The target was the HicB-like antitoxin of toxin-antitoxin system domain-containing protein.

Target sequence: MKSYVFRVVIEEDSFEDGGQAYHAYCPALAGCHTWGHTSEEALVNIQEAVELYVEDLIESSGEIPTDPSKGAVEFDTPSVVVNV

Starting nanobody, numbered sequentially along the chain: QVQLVESGGALVQPGGSLRLSCAASGFTISTAIMRWYRQAPGKEREWVATINGRRGLTAYEDSVKGRFTISRDDARNTVYLQMNSLKPEDTAVYYCAKEDEPTSSRSLKDSWGQGTQVTVSS

Computed backbone of the complex, before any changes:
Amino acid sequence: MKSYVFRVVIEEDSFEDGGQAYHAYCPALAGCHTWGHTSEEALVNIQEAVELYVEDLIESSGEIPTDPSKGAVEFDTPSVVVNV
Amino acid sequence: QVQLVESGGALVQPGGSLRLSCAASGFTISTAIMRWYRQAPGKEREWVATINGRRGLTAYEDSVKGRFTISRDDARNTVYLQMNSLKPEDTAVYYCAKEDEPTSSRSLKDSWGQGTQVTVSS
């Protein structure tokens, strides 16, 4: 079983109408972005965006990026992610 | 044609419960990010809760965490908002919304329902 871990970035931003926003993106996956009203909303939505992106890569026979300098790592064994 | 129809709004006493429904047509709710918003008299519309399309992961505005639960029934193409421990400050028109451009734009462009009135008497 292979596991993939992607670093994401969440940063403060503004919606086009000036309302408070949070921008989330995945550096290893070009064009993989989302926005939310809170960092928590942005986080749950970037997870969906990353999964859709990776599914599209697999369906198109593309390689999944695993460049550690962009925060993408592949593991051949089960992994535990700890957020502090 | 995307259509969202909210229902279930009512007058309730503080501490009471309501479940709002949002019947969707013109798209499949499991493919979309769905949100509830509310607008109290004289206030700006505010975000309440989100359920995303793939895993149904949820997020909530701080003042409703632990009291409100967003959920969906994919077979009925319907989104719900279960509201418990209602307070007078929850009085508002509640709107169901579908995100039209979910991940590629800094603008949240949503399709909106007509709203359902929730009144919590103090």
């Amino acid at each position: 079983m292979k596991s993939y871990v992607f670093r994401v970035v969440i940063e403060e931003d503004s919606f086009e109408d000036g309302g408070q926003a949070y921008h989330a993106y995945c550096p290893a996956l070009a064009g993989c972005h989302t926005w939310g009203h809170t960092s928590e909303e942005a986080l749950v939505n970037i997870q969906e965006a990353v999964e859709l992106y990776v599914e599209d890569l697999i369906e198109s026979s593309g390689e999944i990026p695993t460049d550690p300098s962009k925060g993408a790592v592949e593991f051949d064994t089960p992994s535990v992610v700890v957020n502090v | 044609q995307v259509q969202l129809v909210e229902s279930g709004g009512a007058l309730v006493q503080p501490g009471g419960s309501l479940r709002l429904s949002c019947a969707a047509s013109g798209f499949t709710i499991s493919t979309a990010i769905m949100r509830w918003y509310r607008q109290a008299p004289g206030k700006e519309r505010e975000w309440v809760a989100t359920i995303n399309g793939r895993r149904g992961l949820t997020a909530y505005e701080d003042s409703v965490k632990g009291r409100f639960t967003i959920s969906r029934d994919d077979a009925r193409n319907t989104v719900y908002l279960q509201m418990n421990s209602l307070k007078p400050e929850d009085t508002a028109v509640y709107y169901c919304a579908k995100e039209d451009e979910p991940t590629s734009s800094r603008s949240l462009k949503d399709s909106w329902g007509q709203g359902t009135q929730v009144t919590v008497s103090s």

Every structure here, and every gain, loss or neutral effect, was a computational estimate rather than a measurement.

## Candidate 1: Ala59→His

The Ala59→His variant's predicted grip on the target was far looser than the starting design's. In the binder's CDR2, Ala59 had rested against the target's helical Glu40 and Glu41; with histidine, no reliable complex emerged. The ring was probably too large for a spot that suited a methyl group. The starting design remained the incumbent.

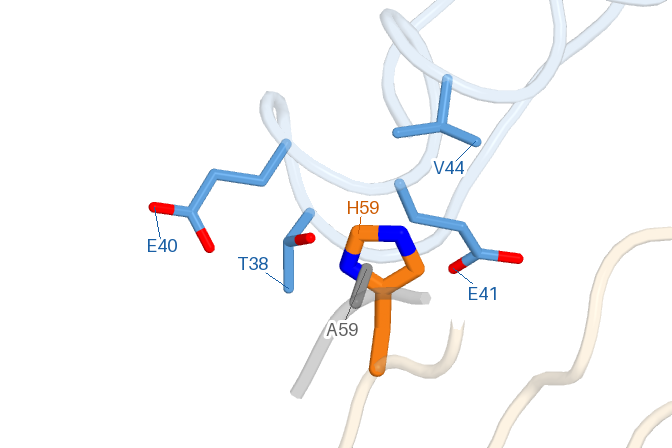
Ala59→His near target Thr38, Glu40, Glu41 and Val44, with the old side chain gray, the new one orange and target residues blue. Here and below, any dashes link polar atoms that lie close in one sampled model; a bond that most other predictions lack is treated as absent in the text.

## Candidate 2: Asn52→Ser

With Asn52→Ser in CDR2, affinity was expected to increase, and this became the incumbent. The asparagine had hydrogen-bonded to target Glu48 and the backbone of Val44, whereas the shorter serine only grazed them. Giving up hydrogen bonds is no obvious route to improvement, so the contacts did not explain the gain.

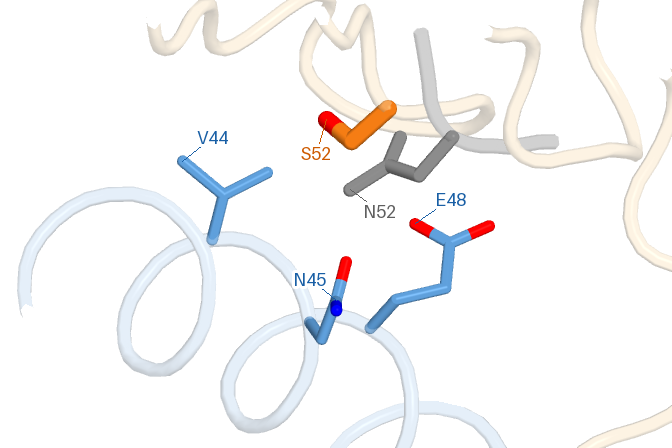
Asn52→Ser beside target Val44, Asn45 and Glu48.

## Candidate 3: Ser104→Gly

When Ser104→Gly was modeled in CDR3, the stability of the complex was essentially unaffected. Serine had only brushed target Trp35, and glycine made a backbone hydrogen bond to target Thr34. The side chain seemed dispensable, but the change was not kept.

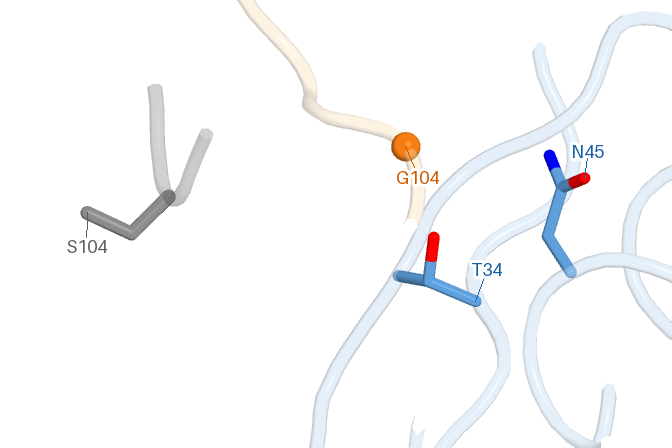
Ser104→Gly near target Thr34 and Asn45, with the old binder laid onto the new pose.

## Candidate 4: Gly53→Tyr

The Gly53→Tyr variant's computed hold was far weaker than the incumbent's. This CDR2 glycine had lain lightly against target Glu48, and the tyrosine version could not be placed with confidence. The loop probably ran too close to the target helix to admit an aromatic ring.

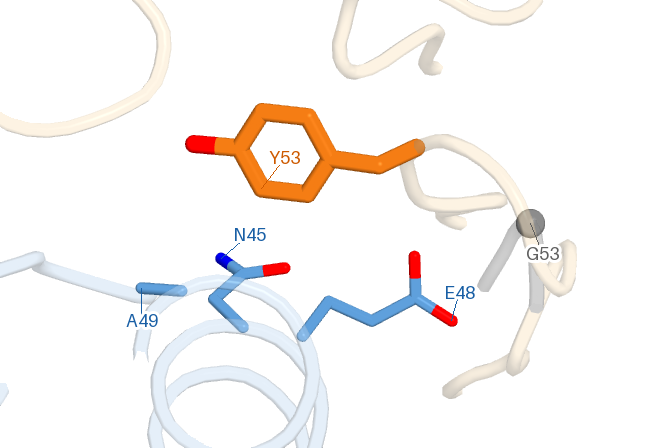
Gly53→Tyr beside target Asn45, Glu48 and Ala49.

## Candidate 5: Thr31→Val, Leu57→Glu, Leu108→Phe

With Thr31→Val, Leu57→Glu and Leu108→Phe, one in each CDR, affinity was predicted to stay about the same. Position 31 traded a glancing contact with target Glu48 for one with Leu52, and Glu57 kept target Val44 but lost Gln47. Where Leu108 had met only target Phe15, the broader phenylalanine also reached Asp13, Ser14, Ala21, His23 and Trp35.

The pose shifted, bringing binder Arg35 and Tyr37 onto target His37 while costing contacts with target Thr38 and Glu40. Gains and losses may have canceled, and the incumbent stood.

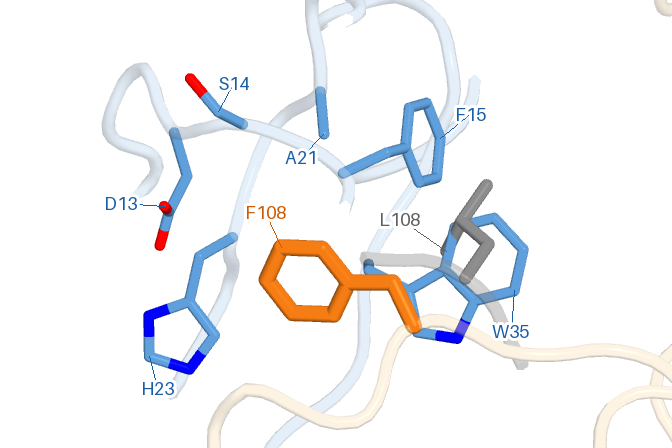
Leu108→Phe among target Asp13, Ser14, Phe15, Ala21, His23 and Trp35, with the old binder laid onto the new pose.

## Candidate 6: Ser52→Asn, Glu99→Gln, Leu108→Met

When Ser52→Asn, Glu99→Gln and Leu108→Met were modeled, the complex was greatly destabilized, leaving no trustworthy structure. The first change reversed an earlier gain. In CDR3, Glu99 had lacked a steady partner, while Leu108 had leaned on target Phe15. Their shares of the loss could not be separated.

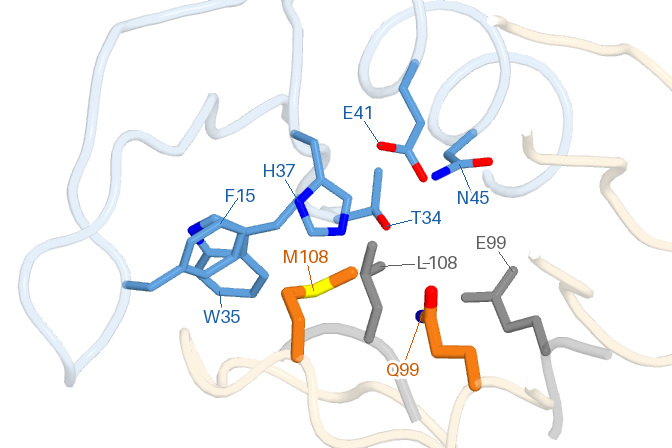
Leu108→Met and Glu99→Gln with target Phe15, Trp35, His37 and Glu41.

## Candidate 7: Glu101→Asp, Thr103→Tyr, Ser104→Gly

The variant carrying Glu101→Asp, Thr103→Tyr and Ser104→Gly had a tighter predicted grip, and all three CDR3 changes entered the incumbent. Thr103 had merely skimmed target His33, Thr34 and Trp35. Tyrosine lay against the target's helical Ala49, Leu52 and Tyr53, hydrogen-bonded to Asp56, and bonded through its backbone to Thr34.

A ring tipped with a hydroxyl suits such a hydrophobic patch edged by a carboxylate. Binder position 101 still made no lasting contact and Gly104 only faint ones, so Tyr103 offered a plausible explanation, although it was not tested alone.

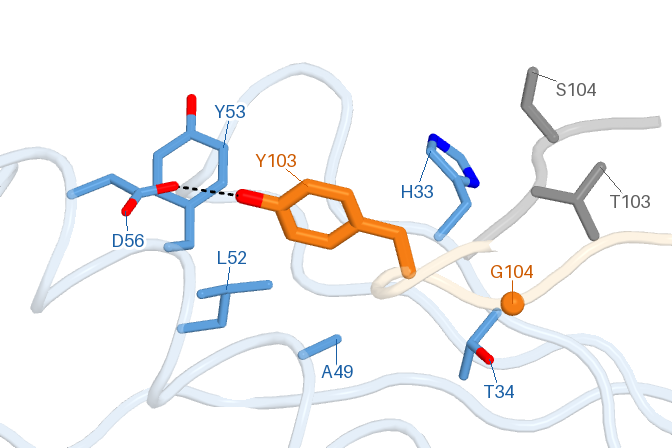
Thr103→Tyr and Ser104→Gly with target Thr34, Ala49, Leu52, Tyr53 and Asp56, the old binder laid onto the new pose.

## Candidate 8: Thr50→Ser, Leu57→Phe, Tyr103→Leu

Given Thr50→Ser, Leu57→Phe and Tyr103→Leu, affinity was expected to fall sharply. In CDR2, Ser50 preserved the hydrogen bond to target Glu41, and Phe57 added contact with target Glu48. Leu103 still covered target Ala49 and Leu52 but lost Tyr53 and Asp56. That loss may have mattered, though contacts also rearranged elsewhere, with binder Ile33 and Ser107 losing their packing.

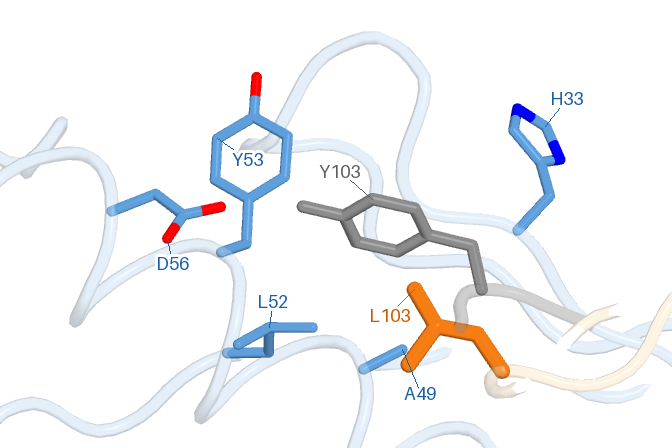
Tyr103→Leu facing target Ala49, Leu52, Tyr53 and Asp56.

## Candidate 9: Leu108→Tyr

When Leu108→Tyr was modeled, the complex was destabilized, so leucine stayed. Tyrosine retained the contact with target Phe15 and added His37, while binder Arg54 gained target Glu51. These additions did not account for the decline. One possibility was the cost of partly burying a hydroxyl without a partner.

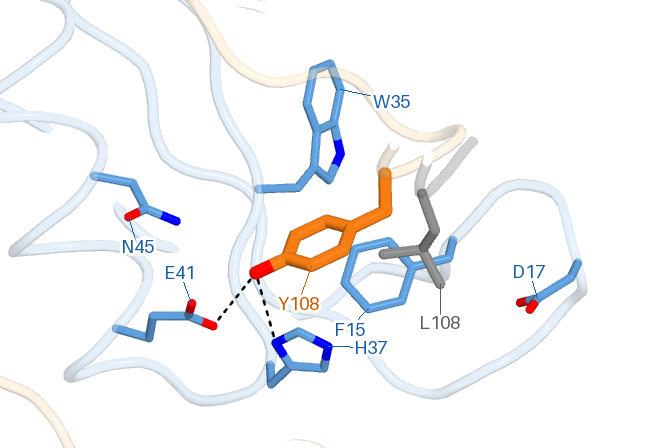
Leu108→Tyr near target Phe15, Trp35 and His37.

## Candidate 10: Arg54→Asp, Arg55→Ser, Thr58→Val

With Arg54→Asp, Arg55→Ser and Thr58→Val in CDR2, the predicted grip was far looser, and no convincing binding mode remained. Arg54 had formed salt bridges with target Glu48 and Glu55, and Arg55 with Glu51; Thr58 had scarcely met target Val44. Removing both positive charges and facing this acidic helix with a carboxylate probably turned attraction into repulsion.

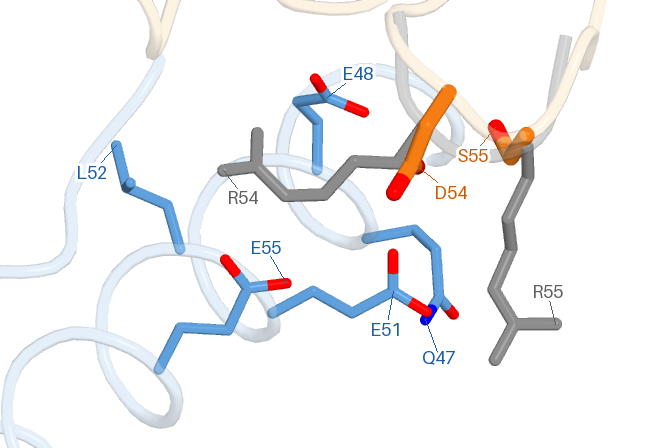
Arg54→Asp and Arg55→Ser opposite target Glu48, Glu51 and Glu55, with the variant laid onto the earlier design's pose.

## Candidate 11: Arg54→Val, Leu57→Asn, Ser107→Leu

After Arg54→Val, Leu57→Asn and Ser107→Leu, affinity was predicted to drop steeply. The binder's placement became uncertain, leaving only the old contacts as a guide. Valine could not replace Arg54's salt bridges, polar asparagine seemed a poor substitute against target Val44, and leucine put a hydrophobic group where Ser107 had met target Glu16. Any of these could have contributed.

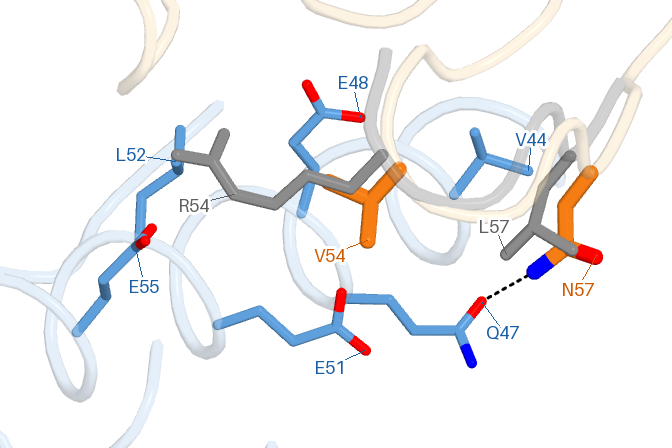
Arg54→Val and Leu57→Asn along target Val44, Gln47, Glu48 and Glu55.

## Candidate 12: Ser52→Met, Leu57→His, Arg106→Gln

Modeling Ser52→Met, Leu57→His and Arg106→Gln strongly destabilized the complex and left its geometry unresolved. In CDR3, Arg106 had paired with target Asp13, hydrogen-bonded to Ser14 and the Glu16 backbone, and lain against Phe15 and Trp35. Glutamine lacked its charge and reach, though the two CDR2 changes beside target Val44 may also have hurt.

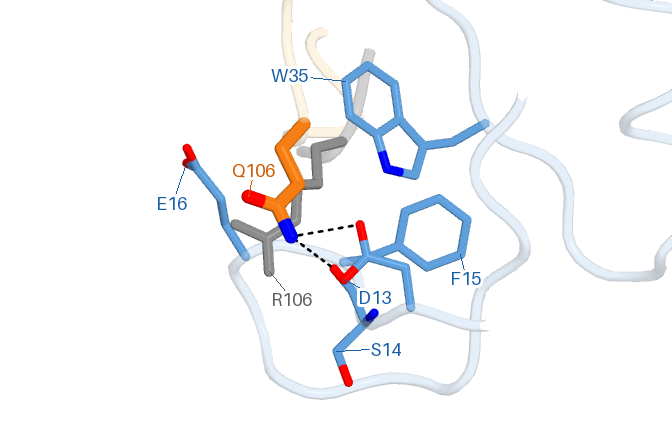
Arg106→Gln with target Asp13, Ser14, Phe15, Glu16 and Trp35.

## Candidate 13: Arg54→Met, Tyr103→Thr, Leu108→Ile

The variant with Arg54→Met, Tyr103→Thr and Leu108→Ile had a much weaker computed hold and no dependable pose. It gave up the charge facing target Glu48 and Glu55, removed the ring beside target Tyr53, and reshaped the side chain at target Phe15. Disturbing several patches together was probably too much.

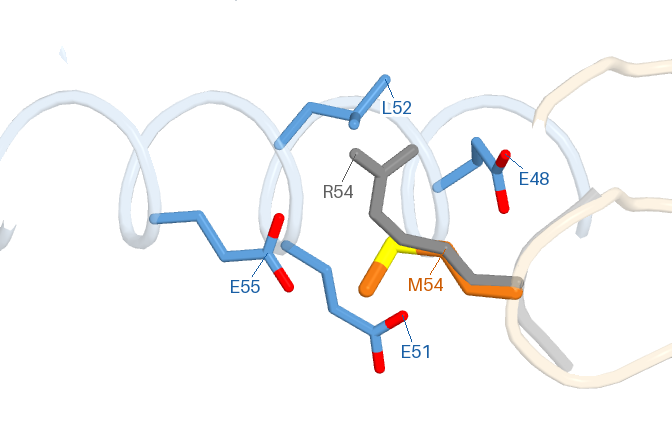
Arg54→Met near target Glu48, Glu51, Leu52 and Glu55.

## Candidate 14: Arg35→Asn, Arg54→Tyr, Ala59→Ile

With Arg35→Asn, Arg54→Tyr and Ala59→Ile, affinity was expected to decrease greatly, and no credible complex was found. Arg35 in CDR1 had formed a salt bridge with target Glu41, which binder Ala59 also touched. Losing both arginines and crowding position 59 were each plausible causes.

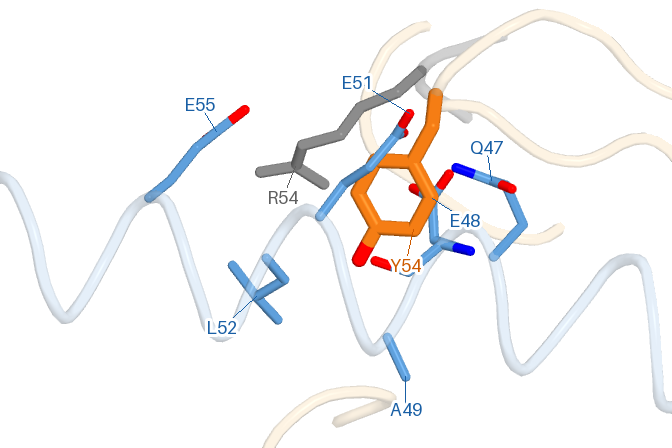
Arg54→Tyr near target Glu48, Glu51, Leu52 and Glu55, with the variant laid onto the earlier design's pose.

## Candidate 15: Thr50→Tyr

When Thr50→Tyr was modeled, the complex was severely destabilized. Threonine had sat against target Glu41 and hydrogen-bonded to it, a bond serine had also managed in candidate 8. With tyrosine the binder found no well-defined position, which suggested room for only a small side chain.

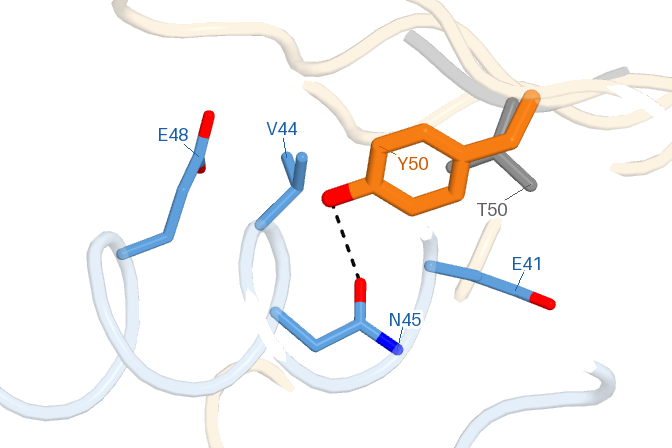
Thr50→Tyr beside target Glu41, Val44, Asn45 and Glu48.

## Candidate 16: Asp110→Gln

The Asp110→Gln variant's predicted grip was tighter, and it became the incumbent. Neither residue at this CDR3 position made steady contact with the target. Elsewhere, binder Arg35 gained packing and Tyr37 a hydrogen bond with target His37, while binder Ile33 left target Glu48. The benefit was presumably indirect, perhaps from a small loop adjustment or from shedding a negative charge while binding an acidic surface.

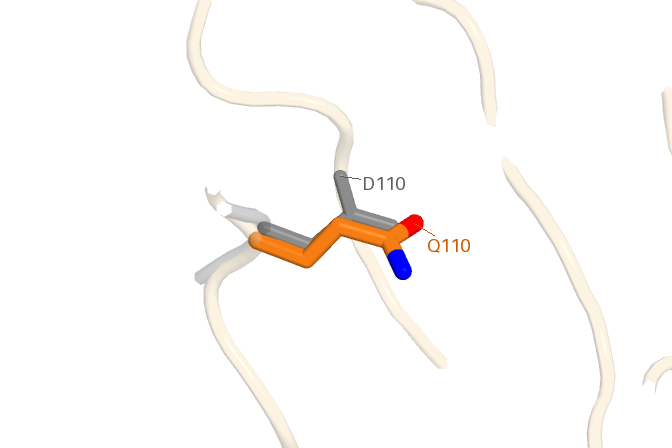
Asp110→Gln, with no target residue close enough to be drawn.

## Candidate 17: Arg106→Lys

With Arg106→Lys, affinity was expected to stay roughly put, and the incumbent kept its arginine. Lysine preserved the salt bridge to target Asp13, the backbone bond to Glu16 and the packing against Phe15, Glu16 and Trp35, but lost Ser14. The hydrogen bonds to that serine therefore seemed expendable.

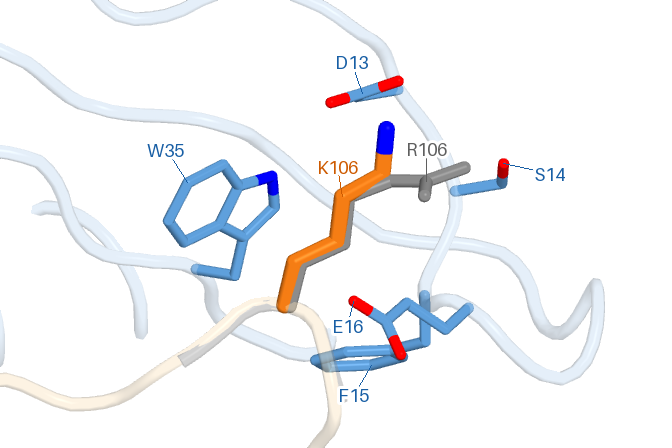
Arg106→Lys with target Asp13, Ser14, Phe15, Glu16 and Trp35.

## Candidate 18: Ser52→Lys, Arg54→Met, Tyr103→His

When Ser52→Lys, Arg54→Met and Tyr103→His were modeled, the complex became far less stable. Lys52 gained a salt bridge to target Glu48, but Met54 hardly reached that residue and lost the pairing with Glu55. His103 kept only the backbone bond to target Thr34, abandoning the helical patch. The new ion pair apparently could not offset the losses.

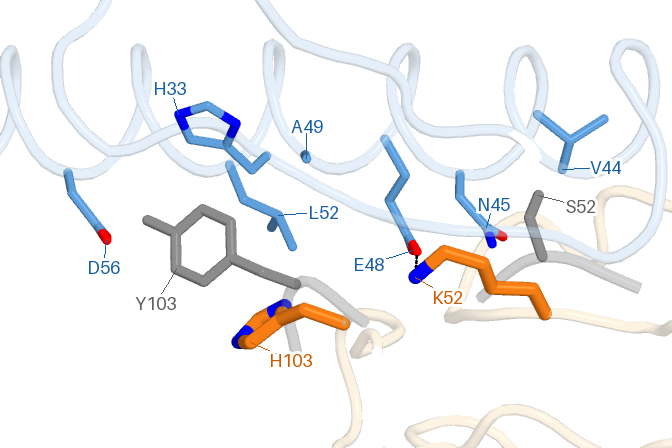
Tyr103→His and Ser52→Lys with target Asn45, Glu48, Ala49, Leu52 and Asp56.

## Candidate 19: Arg106→Asp

The Arg106→Asp variant's computed grip was far looser than the incumbent's. Aspartate lost the whole stretch from target Asp13 to Glu16 and merely brushed Trp35, while binder Tyr103 lost its backbone bond to target Thr34. Set beside the tolerated lysine, this suggested that the site needed a long, positive side chain and repelled a short acid.

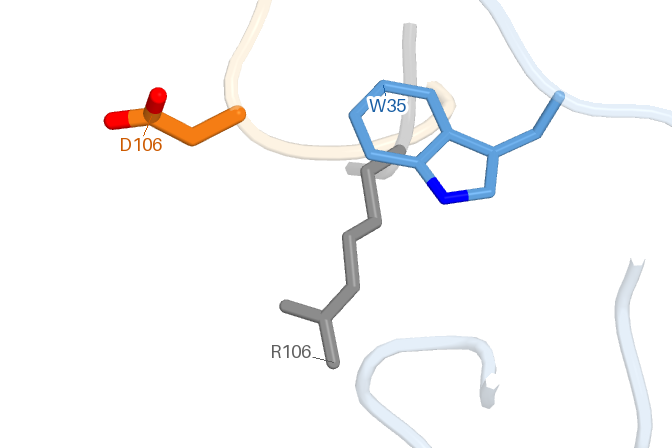
Arg106→Asp near target Trp35, with the old binder laid onto the new pose.

## The resulting design

The best design was candidate 16, predicted to bind far better than the start. It carried Asn52→Ser, Glu101→Asp, Thr103→Tyr, Ser104→Gly and Asp110→Gln.

Final sequence: QVQLVESGGALVQPGGSLRLSCAASGFTISTAIMRWYRQAPGKEREWVATISGRRGLTAYEDSVKGRFTISRDDARNTVYLQMNSLKPEDTAVYYCAKEDDPYGSRSLKQSWGQGTQVTVSS

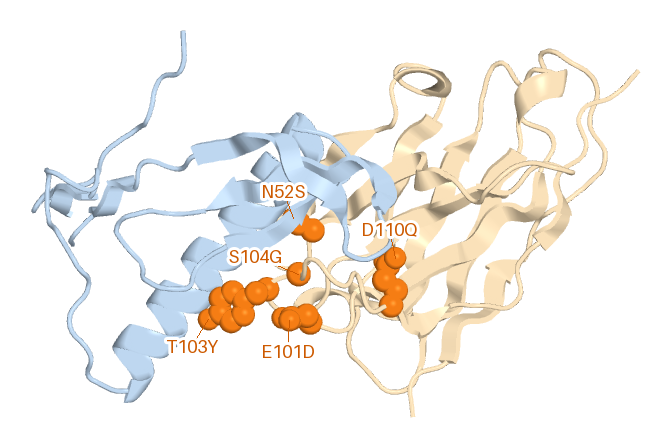
The whole final complex, with the target pale blue, the binder pale orange and side chains that differ from the start as orange spheres.

The predictions favored a binder that met this acidic target with well-placed positive charges. The clearest case was arginine or lysine at 106, facing target Asp13. Arg54 and Arg55 paired with target Glu55 and Glu51, and every candidate lacking Arg54 fared far worse, though always alongside other changes. Binder Arg35 and Lys65 likewise paired with target Glu41 and Glu40.

Around those charges, the models favored tyrosine at 103, spanning target Ala49, Leu52, Tyr53 and Asp56, although its contribution was never isolated. Leucines at 57 and 108 served against target Val44 and Phe15, and framework Tyr37 and Trp47 against target His37. Small residues were preferred at binder positions 50, 52, 53 and 59, close to the target helix. The predictions argued against bulk at those positions, against removing or reversing the interface's positive charges, and against assuming that added contacts meant tighter binding.